Interviewer: A tryptophan sits on a strand at this site on Barwin, from Corchorus olitorius, with its backbone within reach of a small designed binder.

The target sequence is: MEKIRMSMILLLGCLVASATAQSASNAKAFWAEFKAKEHHWDLNEVGVYCSQWQVFTDKPLEWRSKYNWTAFCGDVGPVGLEACGRCLNVTNLHDPNGKPVTVRILDMCTIPSLVLERDVFDAMDTPDSQGITIGHLIVSYKFVDCGDYPSIRLYPDE

The starting minibinder is: DDNYKVDIRFRYIKLSDGTLQLRIIINIKKKDSGIQIKIFIMIDIDPDGKVTVVVDVVVYDSN

In silico complex, binder last:
């Protein structure tokens, strides 16, 4: 029974983001120099979209630096505030031997894409640097659990 | 009116395809209600000079 009673709906509120794991293929990934490390992983200094919310700017350094950052405005998945803090597992479709990379969404973009820190982009690129030459990668991405904070949402009893 | 606090920030970055992106970040806080208005404006100018504008507005109530 796929509709296991209404008691599952509240739990699905927390699990839906992971249970309906949104993914896409054939997305573009650009790079930009966020320089997050040089700015001490300070969201306000970099000026990312998610810096508008204290719940993200006030996270400890361990959270802010656990993953490299990305902007996200892909055709599949949440964008804007709902996307902030979520993690993507990203695979370069043109490098079958490459390993996927996990990044954290802390920024927004305009055309359907990801925008990666330059070092992440370079690490994902093909050995002959096709991505740098073209100016983007063709990737697949999947929303994944970041594995580090069970309460990314507000406290249940505000 | 002193019942509002307004913060406006500007940033720009260059994307790997040569696109220039201006960001305008506006935060408006109404002191007596916990209401905040968060406006994020992104203006892209691609290498051909084509302009794309995205605006995101979120009304947040901390109460």
């Amino acid at each position: 029974m796929e509709k296991i009673r209404m008691s599952m709906i509240l739990l699905l509120g927390c699990l839906v983001a992971s249970a309906t794991a949104q993914s896409a293929s054939n997305a573009k990934a650009f790079w930009a120099e966020f320089k997050a490390k040089e700015h001490h992983w300070d969201l306000n200094e970099v000026g990312v979209y998610c810096s508008q919310w204290q719940v993200f700017t006030d996270k400890p350094l361990e959270w802010r630096s656990k993953y490299n950052w990305t902007a996200f405005c892909g055709d599949v998945g949440p964008v804007g505030l709902e996307a902030c803090g979520r993690c993507l597992n990203v695979t370069n479709l043109h490098d079958p031997n490459g390993k996927p990379v996990t990044v954290r969404i802390l920024d927004m973009c305009t055309i359907p894409s990801l925008v990666l820190e330059r070092d992440v982009f370079d690490a994902m690129d093909t050995p002959d640097s096709q991505g740098i030459t073209i100016g983007h990668l063709i990737v697949s991405y999947k929303f994944v659990d970041c594995g580090d904070y069970p309460s990314i949402r507000l406290y249940p009893d505000e | 009116d002193d019942n509002y606090k307004v913060d406006i920030r500007f940033r720009y970055i260059k994307l790997s395809d040569g696109t220039l992106q201006l960001r305008i970040i506006i935060n408006i806080k109404k002191k007596d209600s916990g209401i905040q208005i968060k406006i994020f404006i992104m203006i892209d100018i691609d290498p051909d000079g084509k302009v794309t504008v995205v605006v995101d507005v979120v009304v947040y109530d901390s109460n």

Designer: That is the target's Trp31. All structures and binding effects here are computed, not measured. Each variant is compared with the reference, the best design so far, and swaps are always in the binder.

Interviewer: Binder Ser16, in a loop, rests against target Trp31 and hydrogen-bonds to its backbone and that of Gly135. How would you characterise phenylalanine in place of Ser16?

Designer: Predicted binding is severely impaired. No reliable pose emerges, so I can only infer that the ring is too bulky for this close backbone approach.

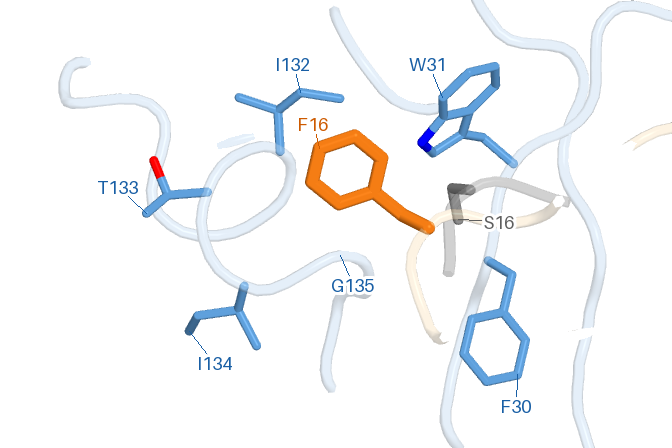
Phenylalanine (orange) in place of Ser16 (gray), with target residues including Trp31 and Gly135 in blue. The close-ups each come from a single predicted structure, whose polar contacts are dashed; the description keeps to bonds found in a majority of the models.

Interviewer: Lys38, on the third strand, lies against target Gln52 and Trp53 and hydrogen-bonds to the Gln52 backbone. Would aspartate in place of Lys38 be a step backward?

Designer: Yes, modelled binding worsens. Aspartate only grazes Gln52, probably because it is short and cannot donate that hydrogen bond.

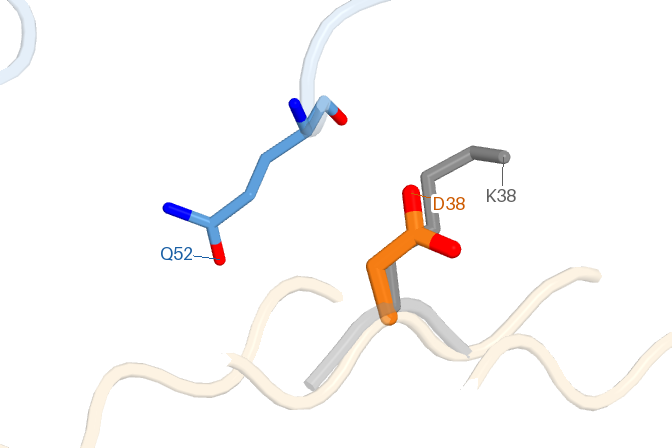
Aspartate in place of Lys38, with target Gln52.

Interviewer: Asp56, on the fourth strand, touches and hydrogen-bonds to target Tyr49. What do you predict for serine in place of Asp56?

Designer: Complex formation is predicted to be favoured, making this the reference. Serine hydrogen-bonds to target Gln52, while binder Phe40, Val54 and Val58 gain contacts. A small, neutral residue may let the sheet settle closer.

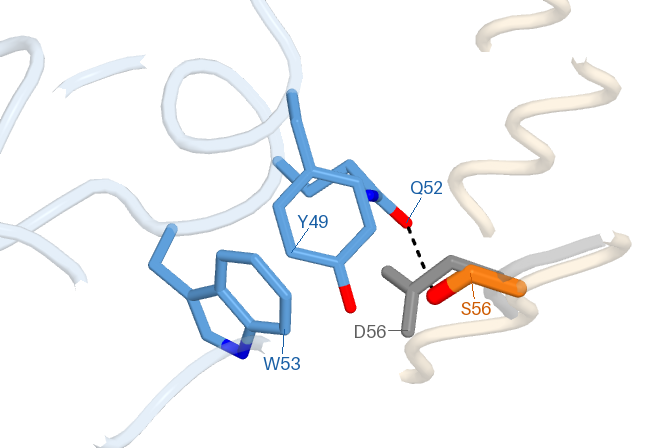
Serine in place of Asp56, with target Tyr49, Gln52 and Trp53.

Interviewer: What is the impact of aspartate in place of Ser16, the partner of target Trp31 and Gly135?

Designer: Predicted binding strength decreases. The pose shifts, and aspartate trades those contacts for a hydrogen bond to target His136. Lacking a side-chain donor, it probably suits the backbone carbonyls poorly.

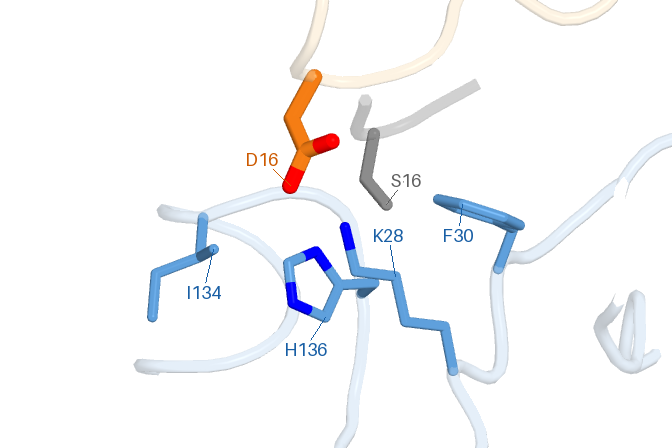
Aspartate in place of Ser16, with target Phe30 and His136.

Interviewer: Arg23, on the second strand, forms a salt bridge with target Asp107. Is glutamine in place of Arg23 likely to make the binder stickier?

Designer: No, it is predicted to be less sticky. Glutamine only brushes target Gly47, Asp107 and Met108, and the lost charge pairing is the likely cost.

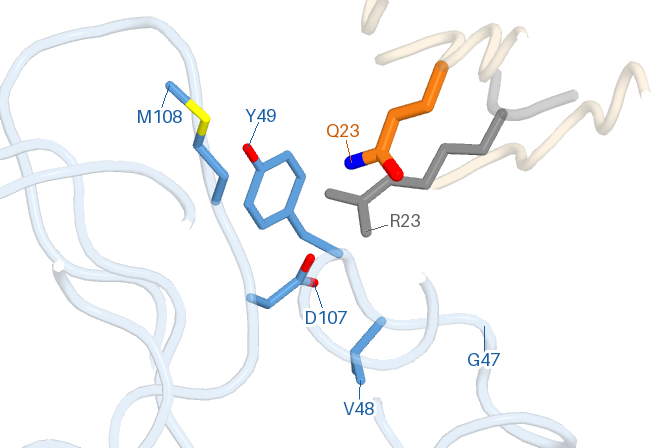
Glutamine in place of Arg23, with target Gly47, Asp107 and Met108.

Interviewer: How does asparagine in place of Ser16 fare, where serine bonds to the backbone of target Trp31 and Gly135?

Designer: Computed binding is impaired, although those hydrogen bonds survive. Binder Leu15 and Asp17 lose their contacts with target Val115 and Phe30, so even modest extra bulk may unsettle the loop.

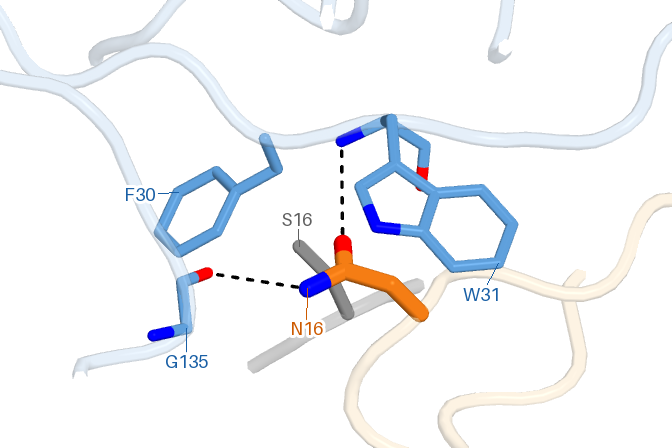
Asparagine in place of Ser16, with target Phe30, Trp31 and Gly135.

Interviewer: Next door, Asp17 leans on target Phe30. Would asparagine in place of Asp17 set the binder back?

Designer: No, it is a predicted step forward and joins the reference. The Phe30 contact stays, so contacts don't explain the gain. A neutral group may be easier to shield from water beside an aromatic ring.

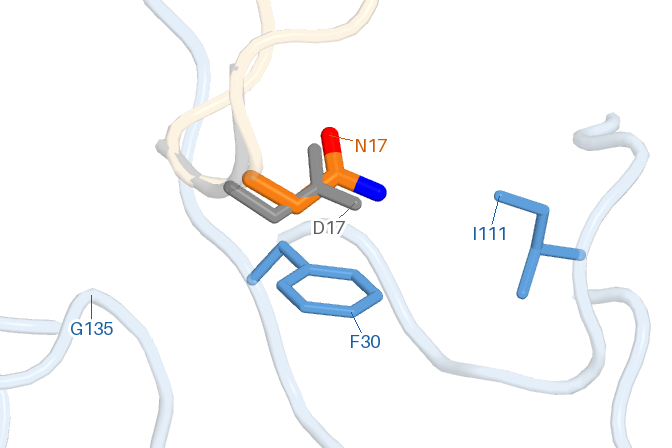
Asparagine in place of Asp17, with target Phe30, Ile111 and Gly135.

Interviewer: Arg11, on the first strand, touches target Val46 and hydrogen-bonds to the Glu45 backbone. What would leucine in place of Arg11 do to complex formation?

Designer: It is predicted to leave it about the same, so the reference stands. Leucine skims target Val46 and Gly47, while binder Arg9 picks up the Glu45 backbone bond, perhaps compensating.

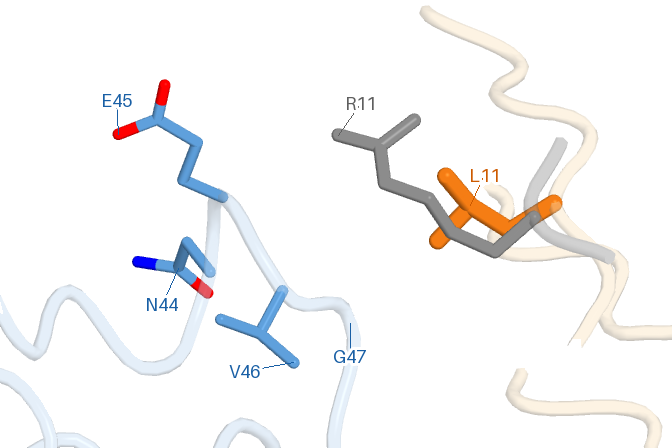
Leucine in place of Arg11, with target Glu45, Val46 and Gly47.

Interviewer: And the impact of valine in place of Arg11, given those same contacts with target Glu45 and Val46?

Designer: Modelled binding strength is essentially unaffected, and the swap isn't kept. Valine makes only glancing contact and binder Arg9 again takes over, suggesting that Arg11 is dispensable.

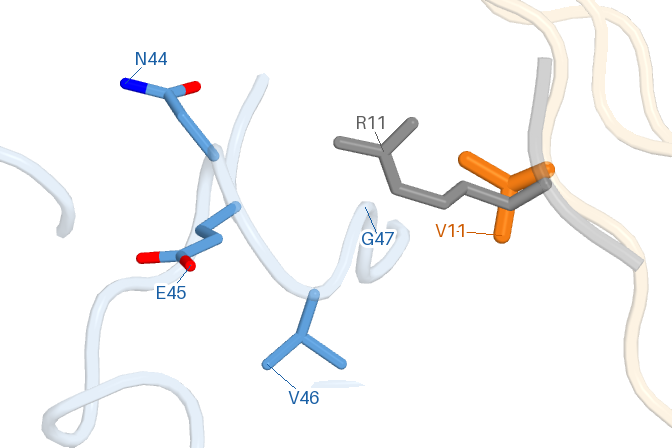
Valine in place of Arg11, with target Glu45, Val46 and Gly47.

Interviewer: In this reference, Arg23 bonds to the backbone of target Gly47 as well as pairing with Asp107. Would proline in place of Arg23 be stickier?

Designer: No, I expect it to be less sticky. Proline makes no lasting target contact and the pose moves. It removes the charge and may also distort the strand.

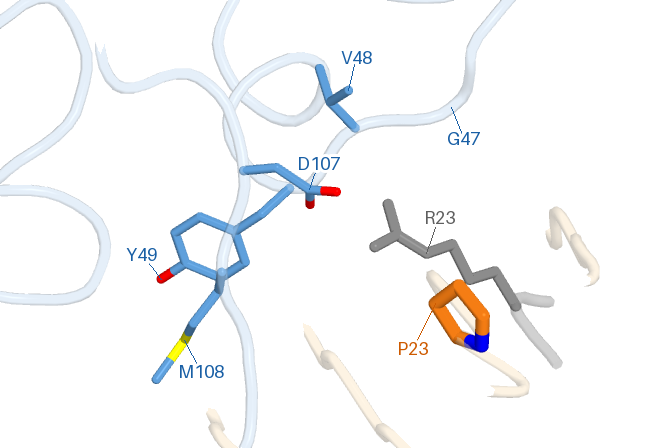
Proline in place of Arg23, with target Gly47 and Asp107.

Interviewer: Take leucine in place of Asn17, histidine in place of Phe40 and glutamine in place of Thr52 together. On the target, Asn17 touches Phe30, third-strand Phe40 covers Val48, Tyr49 and Gln52, and fourth-strand Thr52 meets Thr110. What is the outcome?

Designer: Predicted binding is badly impaired. Leucine moves to target Gly135, glutamine hydrogen-bonds to Thr110, and histidine bonds to the Gly47 backbone but loses Tyr49. A more polar ring may suit that patch poorly, but this variant cannot single out a cause.

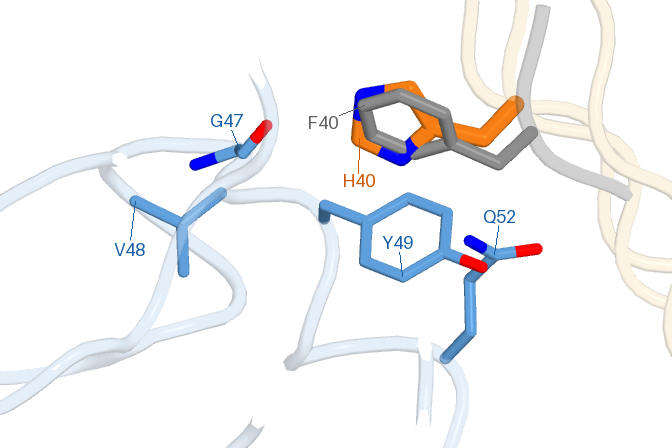
Histidine in place of Phe40, with target Gly47, Val48, Tyr49 and Gln52.

Interviewer: Would lysine in place of Arg23, which holds target Asp107 and the Gly47 backbone, be a step backward?

Designer: No, the model shows a step forward, and the reference takes lysine. Both interactions persist, and binder Ile13 gains target Ala32. Alongside glutamine and proline, this suggests positive charge matters, though lysine's edge over arginine is less clear.

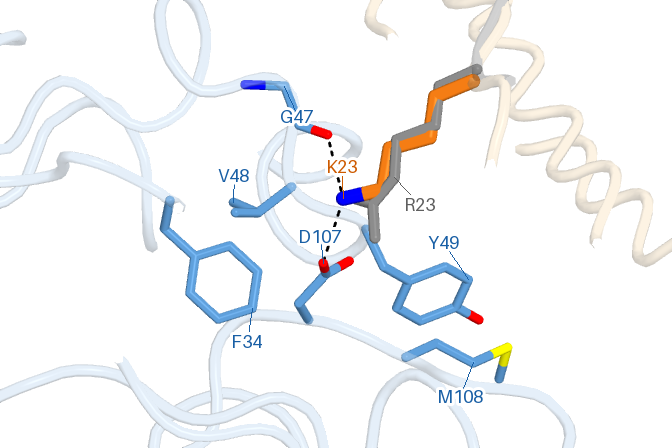
Lysine in place of Arg23, with target Gly47 and Asp107.

Interviewer: Now combine lysine in place of Arg9, valine in place of Arg11 and leucine in place of Val54. On the target, first-strand Arg9 pairs with Glu45 and bonds to the Asn44 backbone, Arg11 contacts Glu45 and Val46, and fourth-strand Val54 hardly reaches Met108 and Thr110. Your prediction?

Designer: Complex formation is predicted to be favoured, and all three enter the reference. Lysine bonds to the backbone of target Glu45, valine skims Val46 and Gly47, and leucine packs against Met108. That longer hydrophobic reach may help. The valine swap alone was neutral earlier, but the other two are never separated.

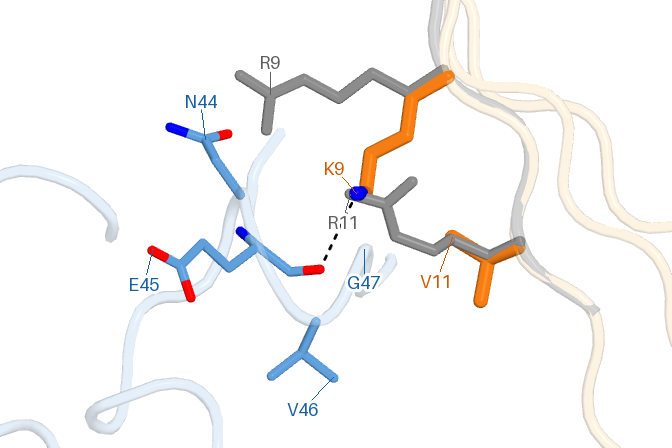
Lysine in place of Arg9 and valine in place of Arg11, with target Asn44 through Gly47.

Interviewer: What is the impact of aspartate in place of Phe40, whose ring covers target Val48, Tyr49 and Gln52?

Designer: Computed binding strength falls sharply. Only the Gln52 contact remains. A small charged group probably cannot replace a broad ring on this largely nonpolar patch.

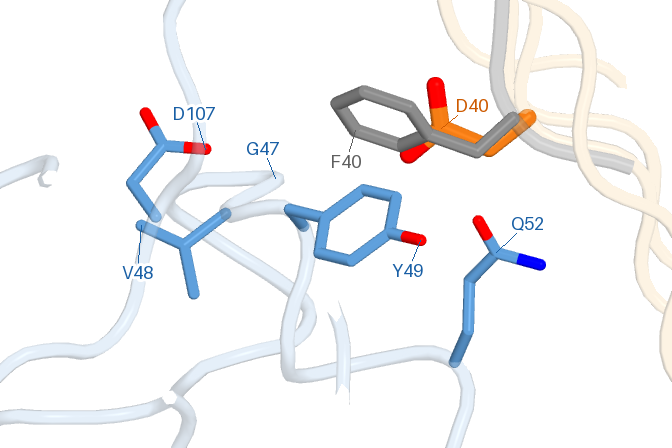
Aspartate in place of Phe40, with target Val48, Tyr49 and Gln52.

Interviewer: Met42, on the third strand, lies along target Met108, Cys109 and Thr110. Is valine in place of Met42 likely to be stickier?

Designer: No, less sticky by prediction. Valine has no consistent target contact. It is hydrophobic but apparently too short.

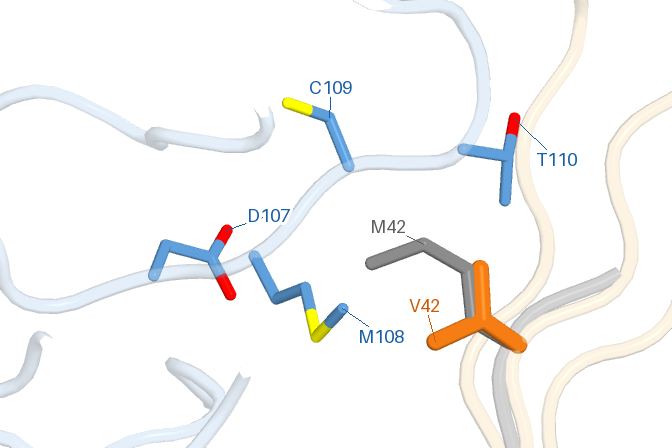
Valine in place of Met42, with target Met108, Cys109 and Thr110.

Interviewer: Consider tryptophan in place of Ser16, glycine in place of Ser56 and isoleucine in place of Val58. On the target, Ser16 holds Trp31 and Gly135, Ser56 contacts Tyr49 and Gln52, and fourth-strand Val58 touches Gln52 and Trp53. How do they fare together?

Designer: Predicted binding is greatly impaired, with no trustworthy pose to inspect. Tryptophan is a suspect, given the phenylalanine result at that position, but the other swaps could contribute.

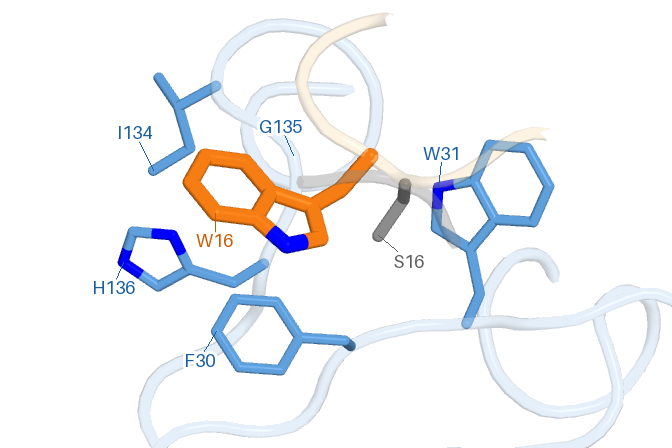
Tryptophan in place of Ser16, with target Trp31 and Gly135.

Interviewer: Would glutamine in place of Met42 be a step backward along target Met108, Cys109 and Thr110?

Designer: Yes, modelled binding worsens. Glutamine only brushes those residues and Asp107. Taken with valine, this suggests the position needs both length and nonpolar character.

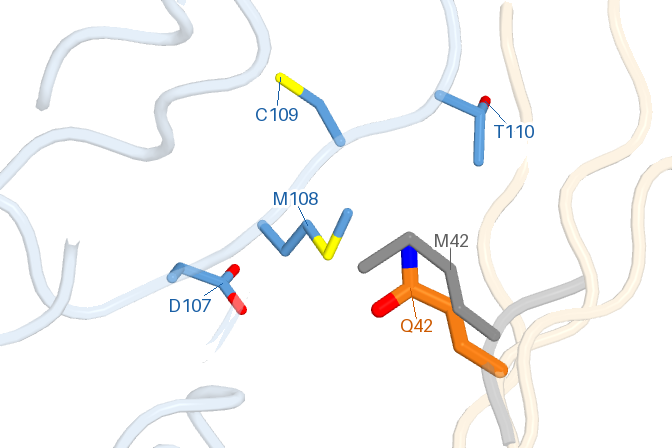
Glutamine in place of Met42, with target Asp107 through Thr110.

Interviewer: Tyr60, on the fourth strand, now just grazes target Gln54. What do you predict for threonine in place of Tyr60?

Designer: Complex formation should be roughly unaffected in the model, so tyrosine stays. Threonine makes no regular contact, but there was probably little to lose.

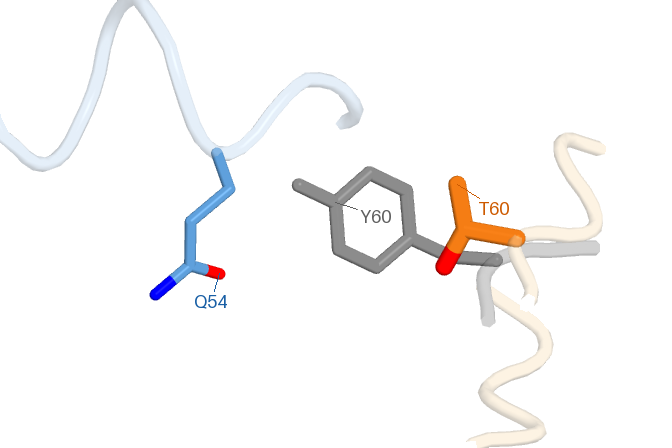
Threonine in place of Tyr60, with target Gln54.

Interviewer: What is the impact of leucine in place of Asn17 on its own, where asparagine touches target Phe30?

Designer: Predicted binding strength is about unchanged, and asparagine stays. Leucine moves to target Gly135, and binder Lys14 gains Glu33 while other contacts lapse, perhaps an even trade. This points to the histidine or glutamine swap, or the combination, as the trouble in the earlier triple variant.

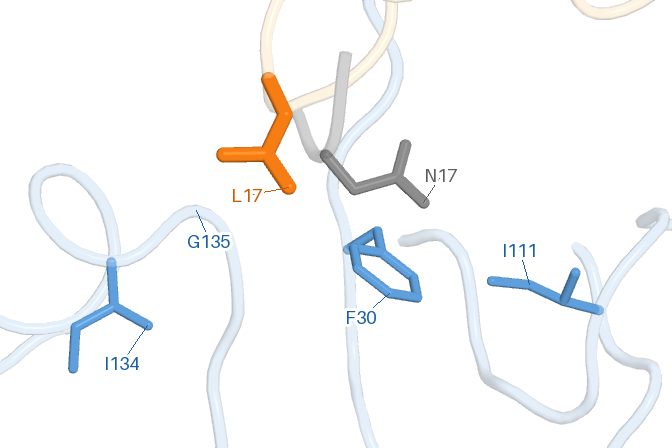
Leucine in place of Asn17, with target Phe30 and Gly135.

Interviewer: Which design comes out best overall?

Designer: The one carrying Lys9, Val11, Asn17, Lys23, Leu54 and Ser56. It is predicted to bind far better than the start, with a confidently modelled interface.

Its sequence is: DDNYKVDIKFVYIKLSNGTLQLKIIINIKKKDSGIQIKIFIMIDIDPDGKVTVLVSVVVYDSN

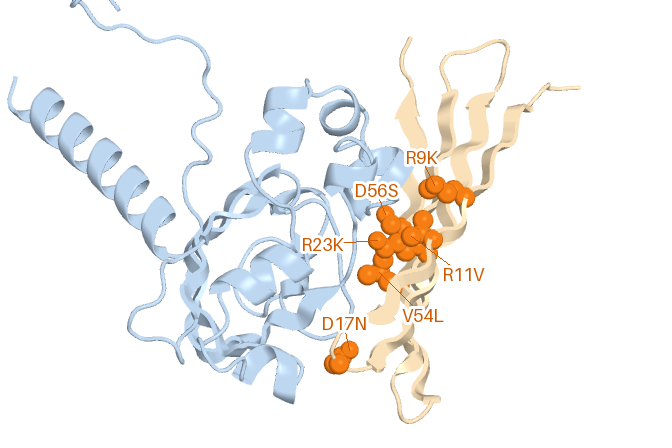
The final complex, with the target pale blue, the binder pale orange and side chains that differ from the start as orange spheres.

Interviewer: So what does this target want from a binder?

Designer: The predictions favour a small serine at binder position 16, against the backbone of target Trp31 and Gly135, with a neutral neighbour at 17. They favour a positive charge at binder position 23, preferably lysine, facing target Asp107.

Across the binder's sheet, they favour Phe40 over target Val48 and Tyr49, and a long, nonpolar Met42 along target Met108 to Thr110. Binder Lys38 and a small, neutral Ser56 suit target Gln52. Binder Lys9 and Leu54 have support only as part of a combination, while positions 11 and 60 appear tolerant.

The swaps to avoid, by these predictions, are larger residues at binder position 16, aspartate at 17, 38, 40 or 56, loss of the charge at 23, and a short or polar side chain at 42.